# Tuning a helical minibinder against a MazF-like toxin

A phenylalanine just short of the C-terminus stands out in this site on a PemK-like, MazF-like toxin from a type II toxin-antitoxin system. It sits among leucines at the end of a helix, beside a stretch of strands with acidic residues along its edge.

Target sequence: MKKGDIVLVAFPFSDGPVKKLRPAVVLVSEDGYGDVCLSFVTSRLQRRSEFCIVLQTTAKSGLKAPSMVQLNKIVTLHRDHIQGQIGTVGMAEIQSIDAMLLEMFQL

The starting minibinder, 89 residues long: SELRHALNADQLLLEAAADVALPGVKSKKLRREIERALKKHKRIAEKVYEAVIAAGLSVREGKRVLRKAFRKNFRDFLRDLRGVRRRAQ

Computed backbone of the complex, before any changes:
Amino acid sequence: MKKGDIVLVAFPFSDGPVKKLRPAVVLVSEDGYGDVCLSFVTSRLQRRSEFCIVLQTTAKSGLKAPSMVQLNKIVTLHRDHIQGQIGTVGMAEIQSIDAMLLEMFQL
Amino acid sequence: SELRHALNADQLLLEAAADVALPGVKSKKLRREIERALKKHKRIAEKVYEAVIAAGLSVREGKRVLRKAFRKNFRDFLRDLRGVRRRAQ
């Protein structure tokens, strides 16, 4: 699992038994505790806010519709919540993600 | 535990910031400064975590203390990163 991988994450929205799968972009992973730092992807482009990067629908990404990653919301969770990988972002999208993170961190 | 997870999340956030800062720094000396700063701030987070555990605070109070300390630690780390990157440019 590497930076730029697009994975499906299972997490509860409520205390109910139903979990939903959400695509997310991996930002950092580690070998030790198995935790992964990532940001969720959404196809709801009308909710675009500051620090969102539009992702292309390519064969490598596995995305079926225009989507964006919300970099203002970084989440850390154990890799056991990851149900599989659907693809990876392209190099240009990695550069855009890095530029946005630099801006967010004021680097 | 919930407190351990908070520490792990802070550690990964520090790593994310270092990861985006490193490609813009070509000097091996300055890259080692970033790596040293990352190690320093990860250790600060560990020490704060250990102090909270030793103090025996409730989970709720412990999370509140860690959140405040980790936010400050992250700001301090970003300040160190900005200093290195300005010298690299």
């Amino acid at each position: 699992m590497k930076k730029g991988d697009i994975v499906l994450v299972a997490f509860p929205f409520s205390d109910g038994p139903v979990k939903k799968l959400r695509p997310a972009v991996v930002l950092v992973s580690e070998d030790g505790y198995g935790d992964v730092c990532l940001s969720f992807v959404t196809s709801r482009l009308q909710r675009r806010s500051e620090f969102c990067i539009v992702l292309q629908t390519t064969a490598k990404s596995g995305l079926k519709a225009p989507s964006m990653v919300q970099l203002n919301k970084i989440v850390t969770l154990h890799r056991d919540h990851i149900q599989g990988q659907i693809g990876t972002v392209g190099m240009a999208e990695i550069q855009s993600i890095d530029a946005m993170l630099l801006e967010m961190f004021q680097l | 535990s919930e407190l351990r997870h908070a520490l792990n999340a802070d550690q990964l956030l520090l790593e994310a910031a270092a990861d985006v800062a490193l490609p813009g720094v070509k000097s091996k000396k300055l890259r080692r400064e970033i790596e040293r700063a990352l190690k320093k701030h990860k250790r600060i987070a560990e020490k704060v975590y250990e102090a909270v555990i030793a103090a025996g605070l409730s989970v709720r109070e412990g999370k509140r203390v860690l959140r405040k300390a980790f936010r400050k630690n992250f700001r301090d780390f970003l300040r160190d990163l900005r200093g290195v990157r300005r010298r690299a440019q």

In the starting model, the binder's first helix ran from target T76 across V28 and C37 to that phenylalanine, F105. Its third helix covered the target's tail, F105 to L107. All structures here were predicted, and every effect was computed from the modelled interface rather than measured.

## Trial 1: H5F + E15M

The binder bearing H5F + E15M was predicted to outperform the starting design. In the first helix, F5 kept the histidine's contacts with target T76 and L77 but lost its hydrogen bond to the T76 backbone. M15 settled against target V28, which glutamate had only grazed, and binder R4 reached target Y33. Better nonpolar contact may explain the gain, though neither substitution was tested alone. The pair became the current lead.

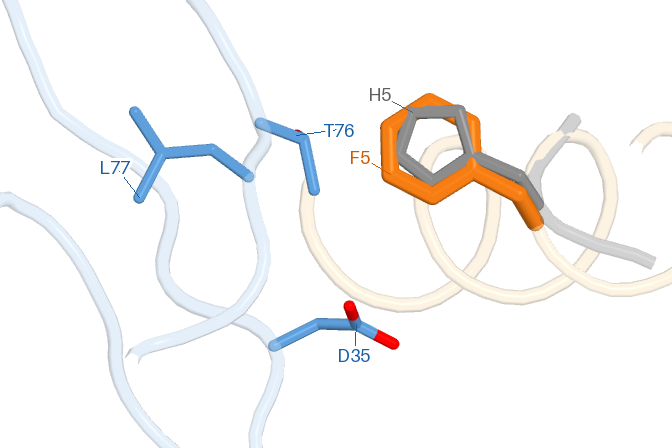
H5F beside target D35, T76 and L77, with the old side chain gray, the new one orange and target residues blue. Dashes in these pictures mark polar contacts in a single prediction; only those that persist from model to model count as bonds in the text.

## Trial 2: F5N + R82K

For F5N + R82K, predicted binding was lower than for the current lead. N5 let go of target T76 and L77. In the third helix, R82 had hydrogen-bonded to the backbone of target F105 and Q106, whereas lysine, with its smaller charged tip, only brushed the tail. Either loss could have mattered, and the pair was dropped.

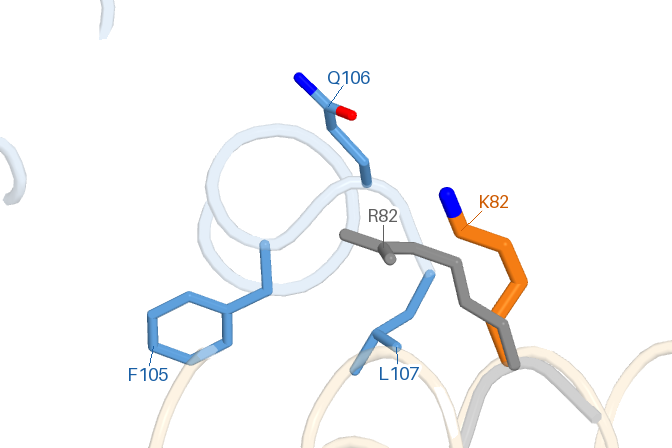
R82K with target F105, Q106 and L107.

## Trial 3: A9E

With A9E, modelled binding weakened. Both residues touched target T76, so the contacts offered no explanation. Added negative charge may be unwelcome on a surface that includes target D35.

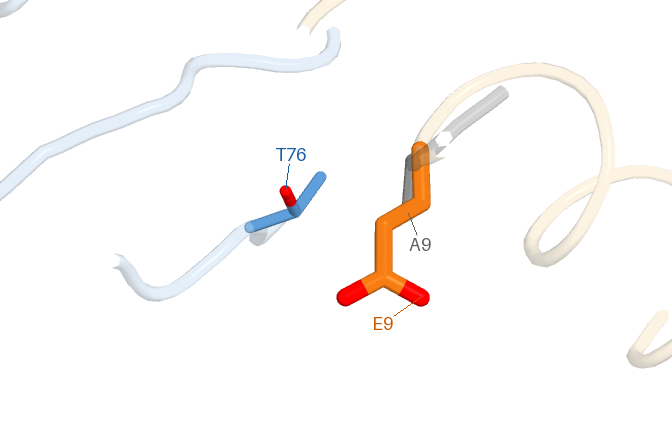
A9E beside target T76.

## Trial 4: L81Q

With L81Q applied, predicted binding was greatly reduced. L81, in the third helix, had rested against target L107, and the variant could not be placed reliably on the target. A polar amide is probably a poor partner for that leucine.

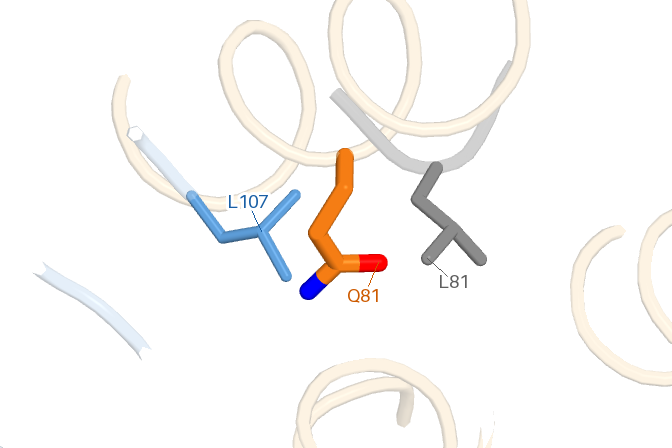
L81Q near target L107, with the variant overlaid on the earlier design's pose.

## Trial 5: F74Y

F74Y was predicted to reduce affinity sharply. The third helix's F74 had leaned on target F105, but tyrosine hardly reached it, and binder F5 lost target L77. The extra hydroxyl may have been hard to accommodate in this nonpolar spot.

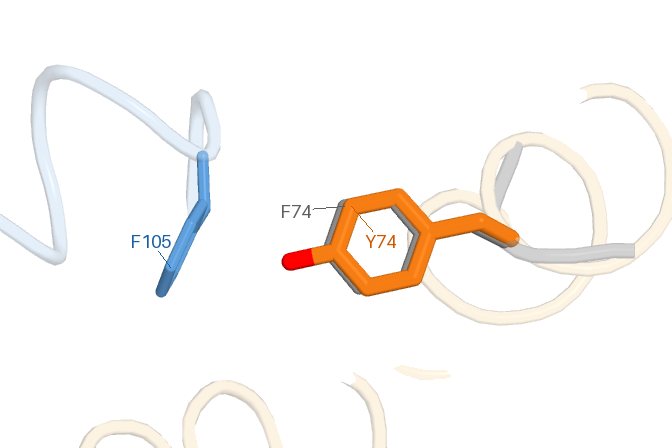
F74Y with target F105.

## Trial 6: V20E

The binder bearing V20E fell far short of the current lead in the prediction, with no dependable binding arrangement. V20, in the first helix, had nestled among target D98, L101, L102 and F105. Glutamate there would presumably bury a charge among hydrophobic side chains, next to another acid.

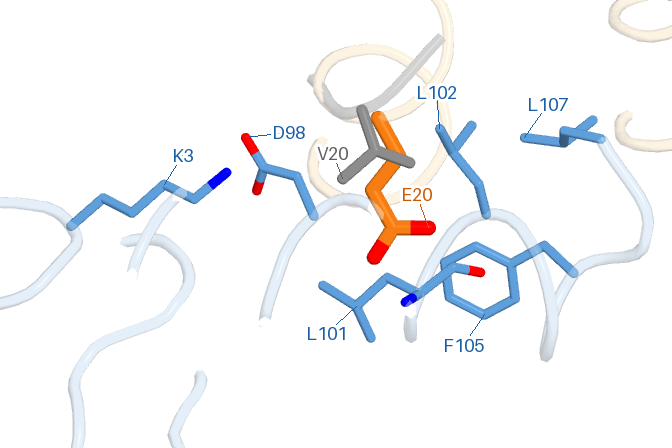
V20E overlaid on the earlier design's pose, near target D98, L101, L102 and F105.

## Trial 7: V20I

For V20I, computed binding was lower. Isoleucine kept target L101, L102 and F105 but traded D98 for L107, and contacts shifted further along the helix around target Y33 and E30. Even one extra carbon may have nudged the helix out of position.

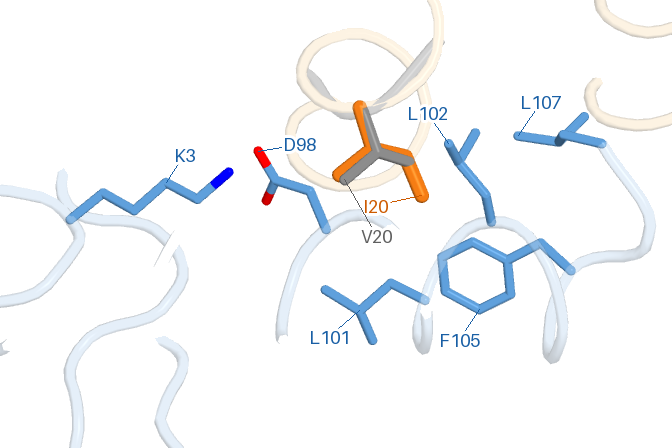
V20I among target D98, L101, L102, F105 and L107.

## Trial 8: N8G

With N8G, predicted binding weakened. N8, early in the first helix, had lain against target Y33 and hydrogen-bonded to D35. Glycine gave up both interactions, and its flexibility may also have loosened the helix.

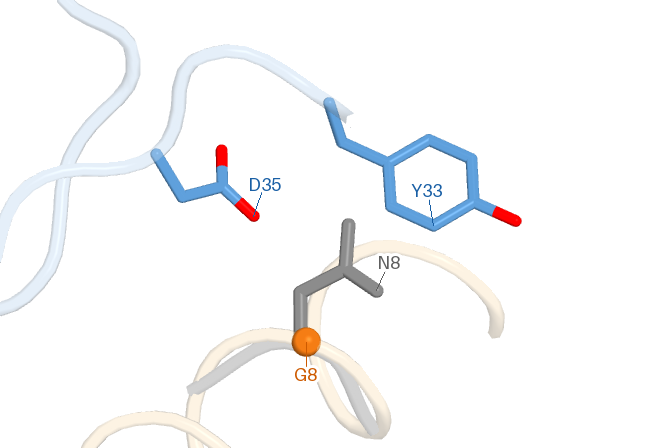
N8G with target Y33 and D35.

## Trial 9: V20F

With V20F applied, expected binding was heavily reduced, and the model found no convincing placement. Phenylalanine is hydrophobic like valine, so its bulk was the likely problem between target L101, L102 and F105.

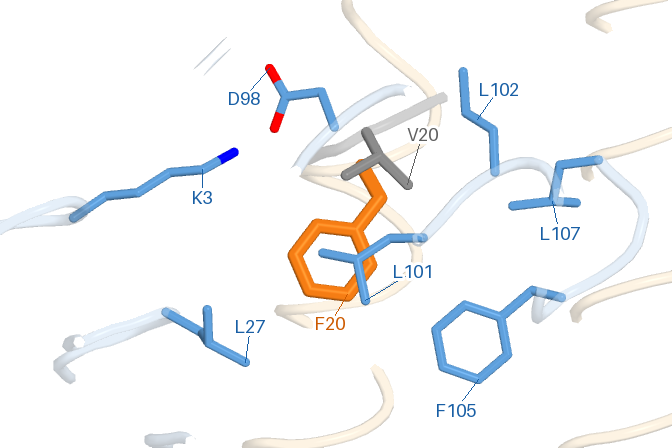
V20F near target L101, L102 and F105.

## Trial 10: V20Q + F74M

V20Q + F74M was predicted to cut affinity steeply, leaving the binder's position uncertain. Both original residues had touched target F105. One became polar and the other lost its ring, and their effects could not be separated.

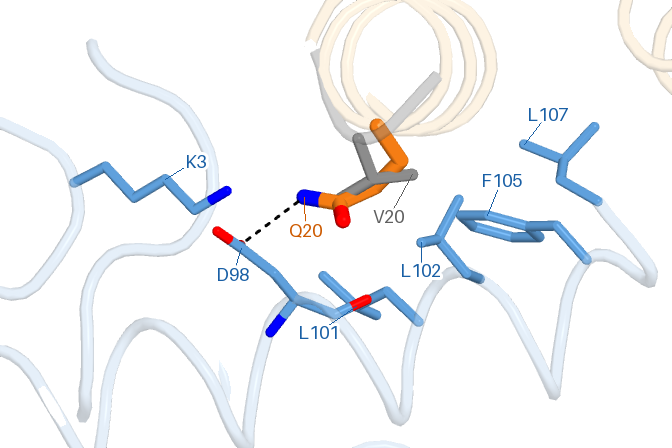
V20Q near target D98, L101, L102 and F105.

## Trial 11: A16V

The binder bearing A16V was predicted to outperform the current lead. Alanine, midway along the first helix, had only skimmed target V28 and F105. Valine made firm contact with both and added C37, apparently filling a hydrophobic gap between the target's strands and helix. A16V joined the current lead.

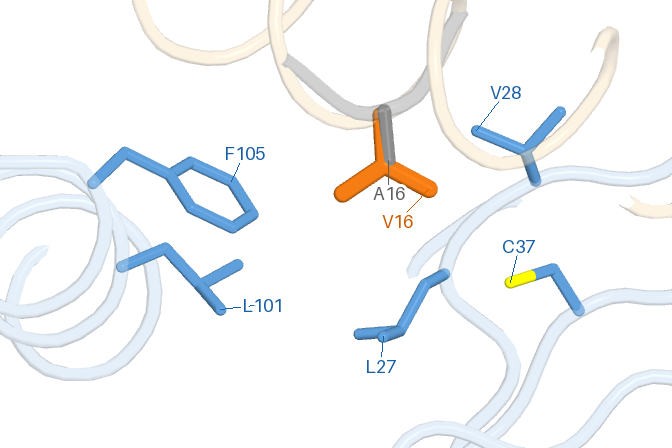
A16V with target V28, C37 and F105.

## Trial 12: L81F

For L81F, modelled binding was much lower. The ring still met target L107, but neighboring binder R82 lost its contact with that residue. Since glutamine also fared badly here, the position seemed to need leucine's shape as well as its hydrophobicity.

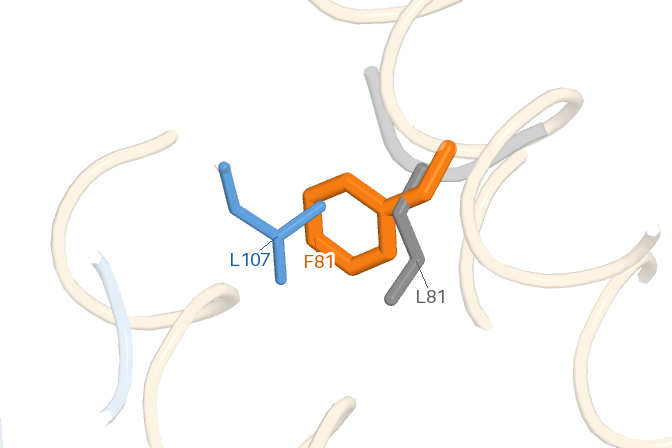
L81F beside target L107.

## Trial 13: N8E

With N8E, predicted binding held about steady. Glutamate kept target Y33 and hydrogen-bonded to the backbone of G34 and D35, while binder Q11 gained a bond to Y33. These may have offset the like charge of target D35 and some lost contacts nearby. The current lead kept N8.

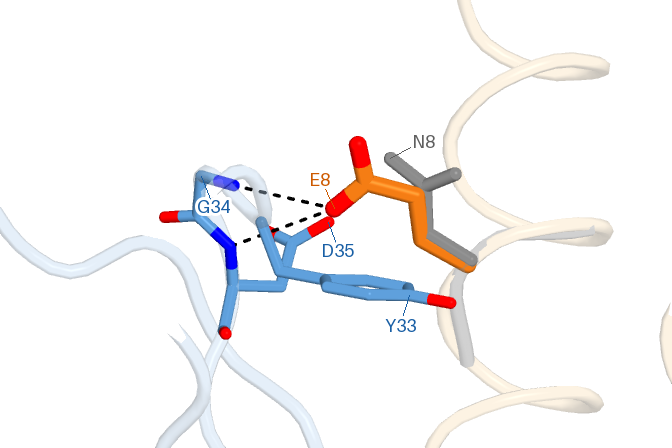
N8E with target Y33, G34 and D35.

## Trial 14: V16G + V20A

With V16G + V20A applied, computed binding was drastically reduced. G16 lost target C37 and F105 and scarcely met V28, while A20 held only L101. Binder L13 also lost target I74. Shrinking both valines probably hollowed out the middle of the interface, though the share due to each was unknown.

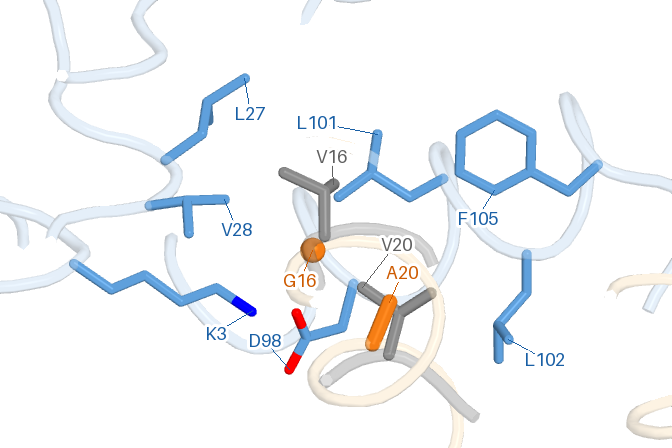
V16G + V20A near target V28, L101, L102 and F105.

## Trial 15: A9R

A9R was predicted to roughly preserve affinity and was not adopted. Arginine touched target T76 as alanine had, and binder R4 gained a hydrogen bond to Y33 while F5 lost L77. With a long side chain tolerated, the earlier A9E penalty looked more like a matter of charge than size.

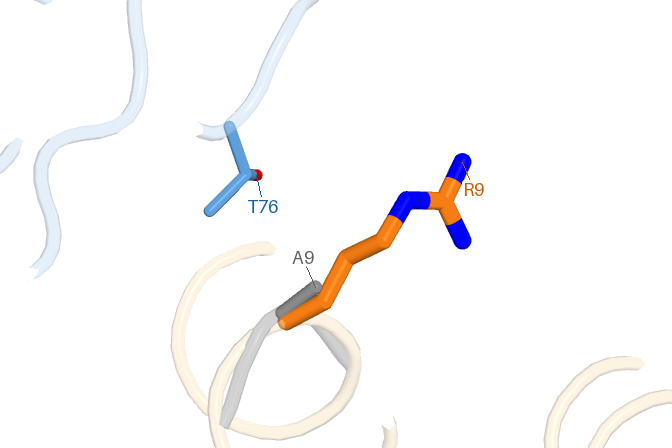
A9R beside target T76.

## Trial 16: N8L

The binder bearing N8L was predicted to underperform the current lead. Leucine kept target Y33 but could not hydrogen-bond to D35. Taken with the glycine and glutamate results, this suggested that position 8 benefits from a polar side chain able to bond near D35.

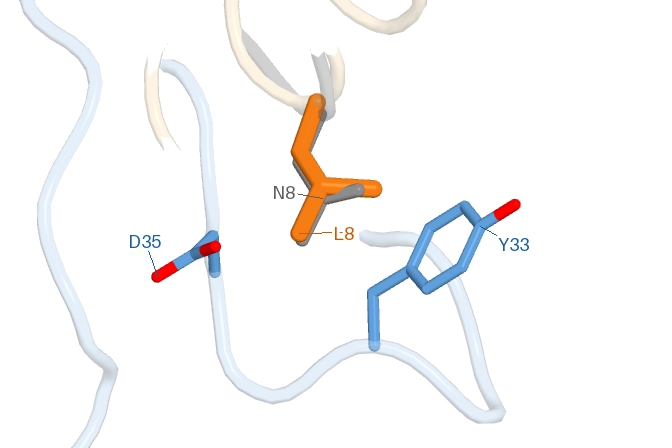
N8L with target Y33 and D35.

## Trial 17: F5Q

For F5Q, expected binding was about steady. F5 had touched target D35, T76 and L77, while glutamine made no lasting contact, so the ring appeared dispensable in this background. That hinted at larger roles for E15M and R82K in the earlier pairs, without proving either. F5 stayed.

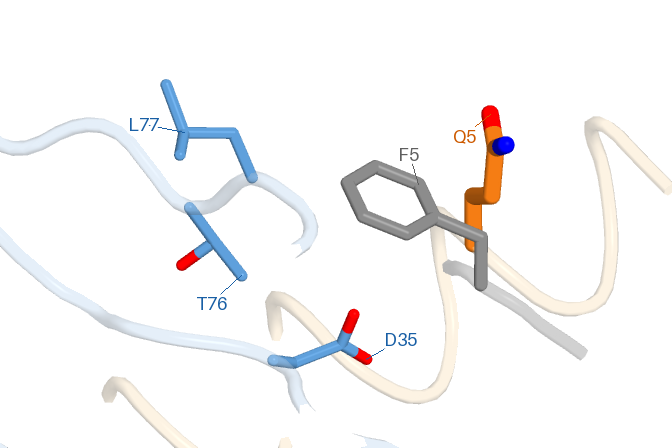
F5Q near target D35, T76 and L77.

## Trial 18: V16H + R82L

With V16H + R82L, predicted binding weakened severely, and no trustworthy complex emerged. Histidine put a polar ring where valine had fitted against target V28, C37 and F105. Leucine could not make arginine's hydrogen bonds to the tail. Either change might have been enough.

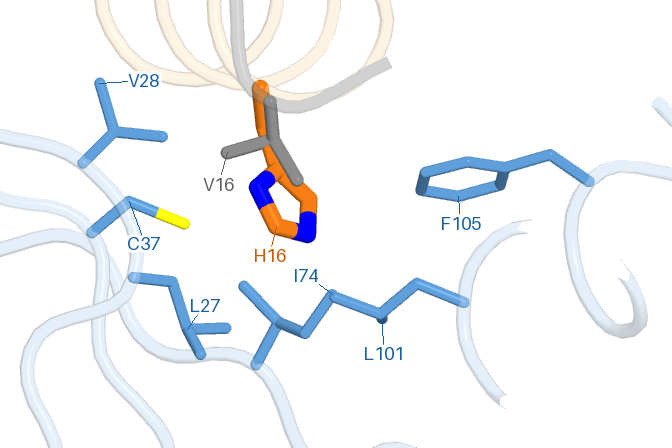
V16H near target V28, C37 and F105.

## Trial 19: P23R

With P23R applied, predicted binding was enhanced. Proline, in the loop after the first helix, had made no persistent contact with the target. Arginine lay against target D98 and formed a salt bridge with it, possibly also easing the repulsion between D98 and binder D19. P23R joined the current lead.

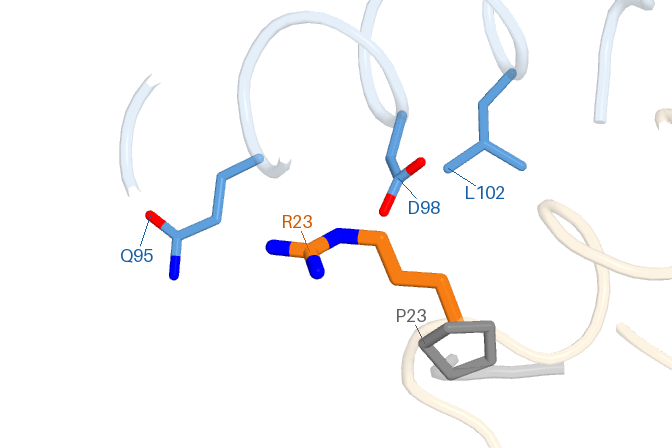
P23R with target Q95, D98 and L102.

## What this target wants from a binder

The best design overall carried H5F + E15M + A16V + P23R. It was predicted to bind far better than the starting design, with a confidently modelled interface.

Final sequence: SELRFALNADQLLLMVAADVALRGVKSKKLRREIERALKKHKRIAEKVYEAVIAAGLSVREGKRVLRKAFRKNFRDFLRDLRGVRRRAQ

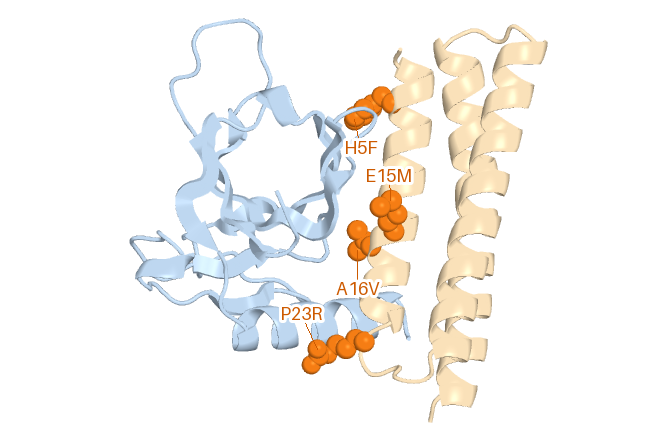
The final complex, with the target pale blue, the binder pale orange and side chains that differ from the start as orange spheres.

The predictions favor a closely fitted hydrophobic center around target F105, with valine at binder positions 16 and 20, phenylalanine at 74, and leucine at 81 against target L107. Binder L12, L13, M15, A17 and L78 extended this surface, though none was tested alone.

At the edges, they favor specific polar partners: a hydrogen-bonding residue at binder position 8 near target D35, and arginine at 23 for target D98. Binder R82 is probably worth keeping for its bonds to the target's tail, although it was only changed in pairs. Position 5 tolerated glutamine, and position 9 tolerated arginine.

The predictions disfavor acids at binder positions 9 and 20, extra bulk at 20 or 81, added polarity at 74 or 81, and shrinking both central valines together.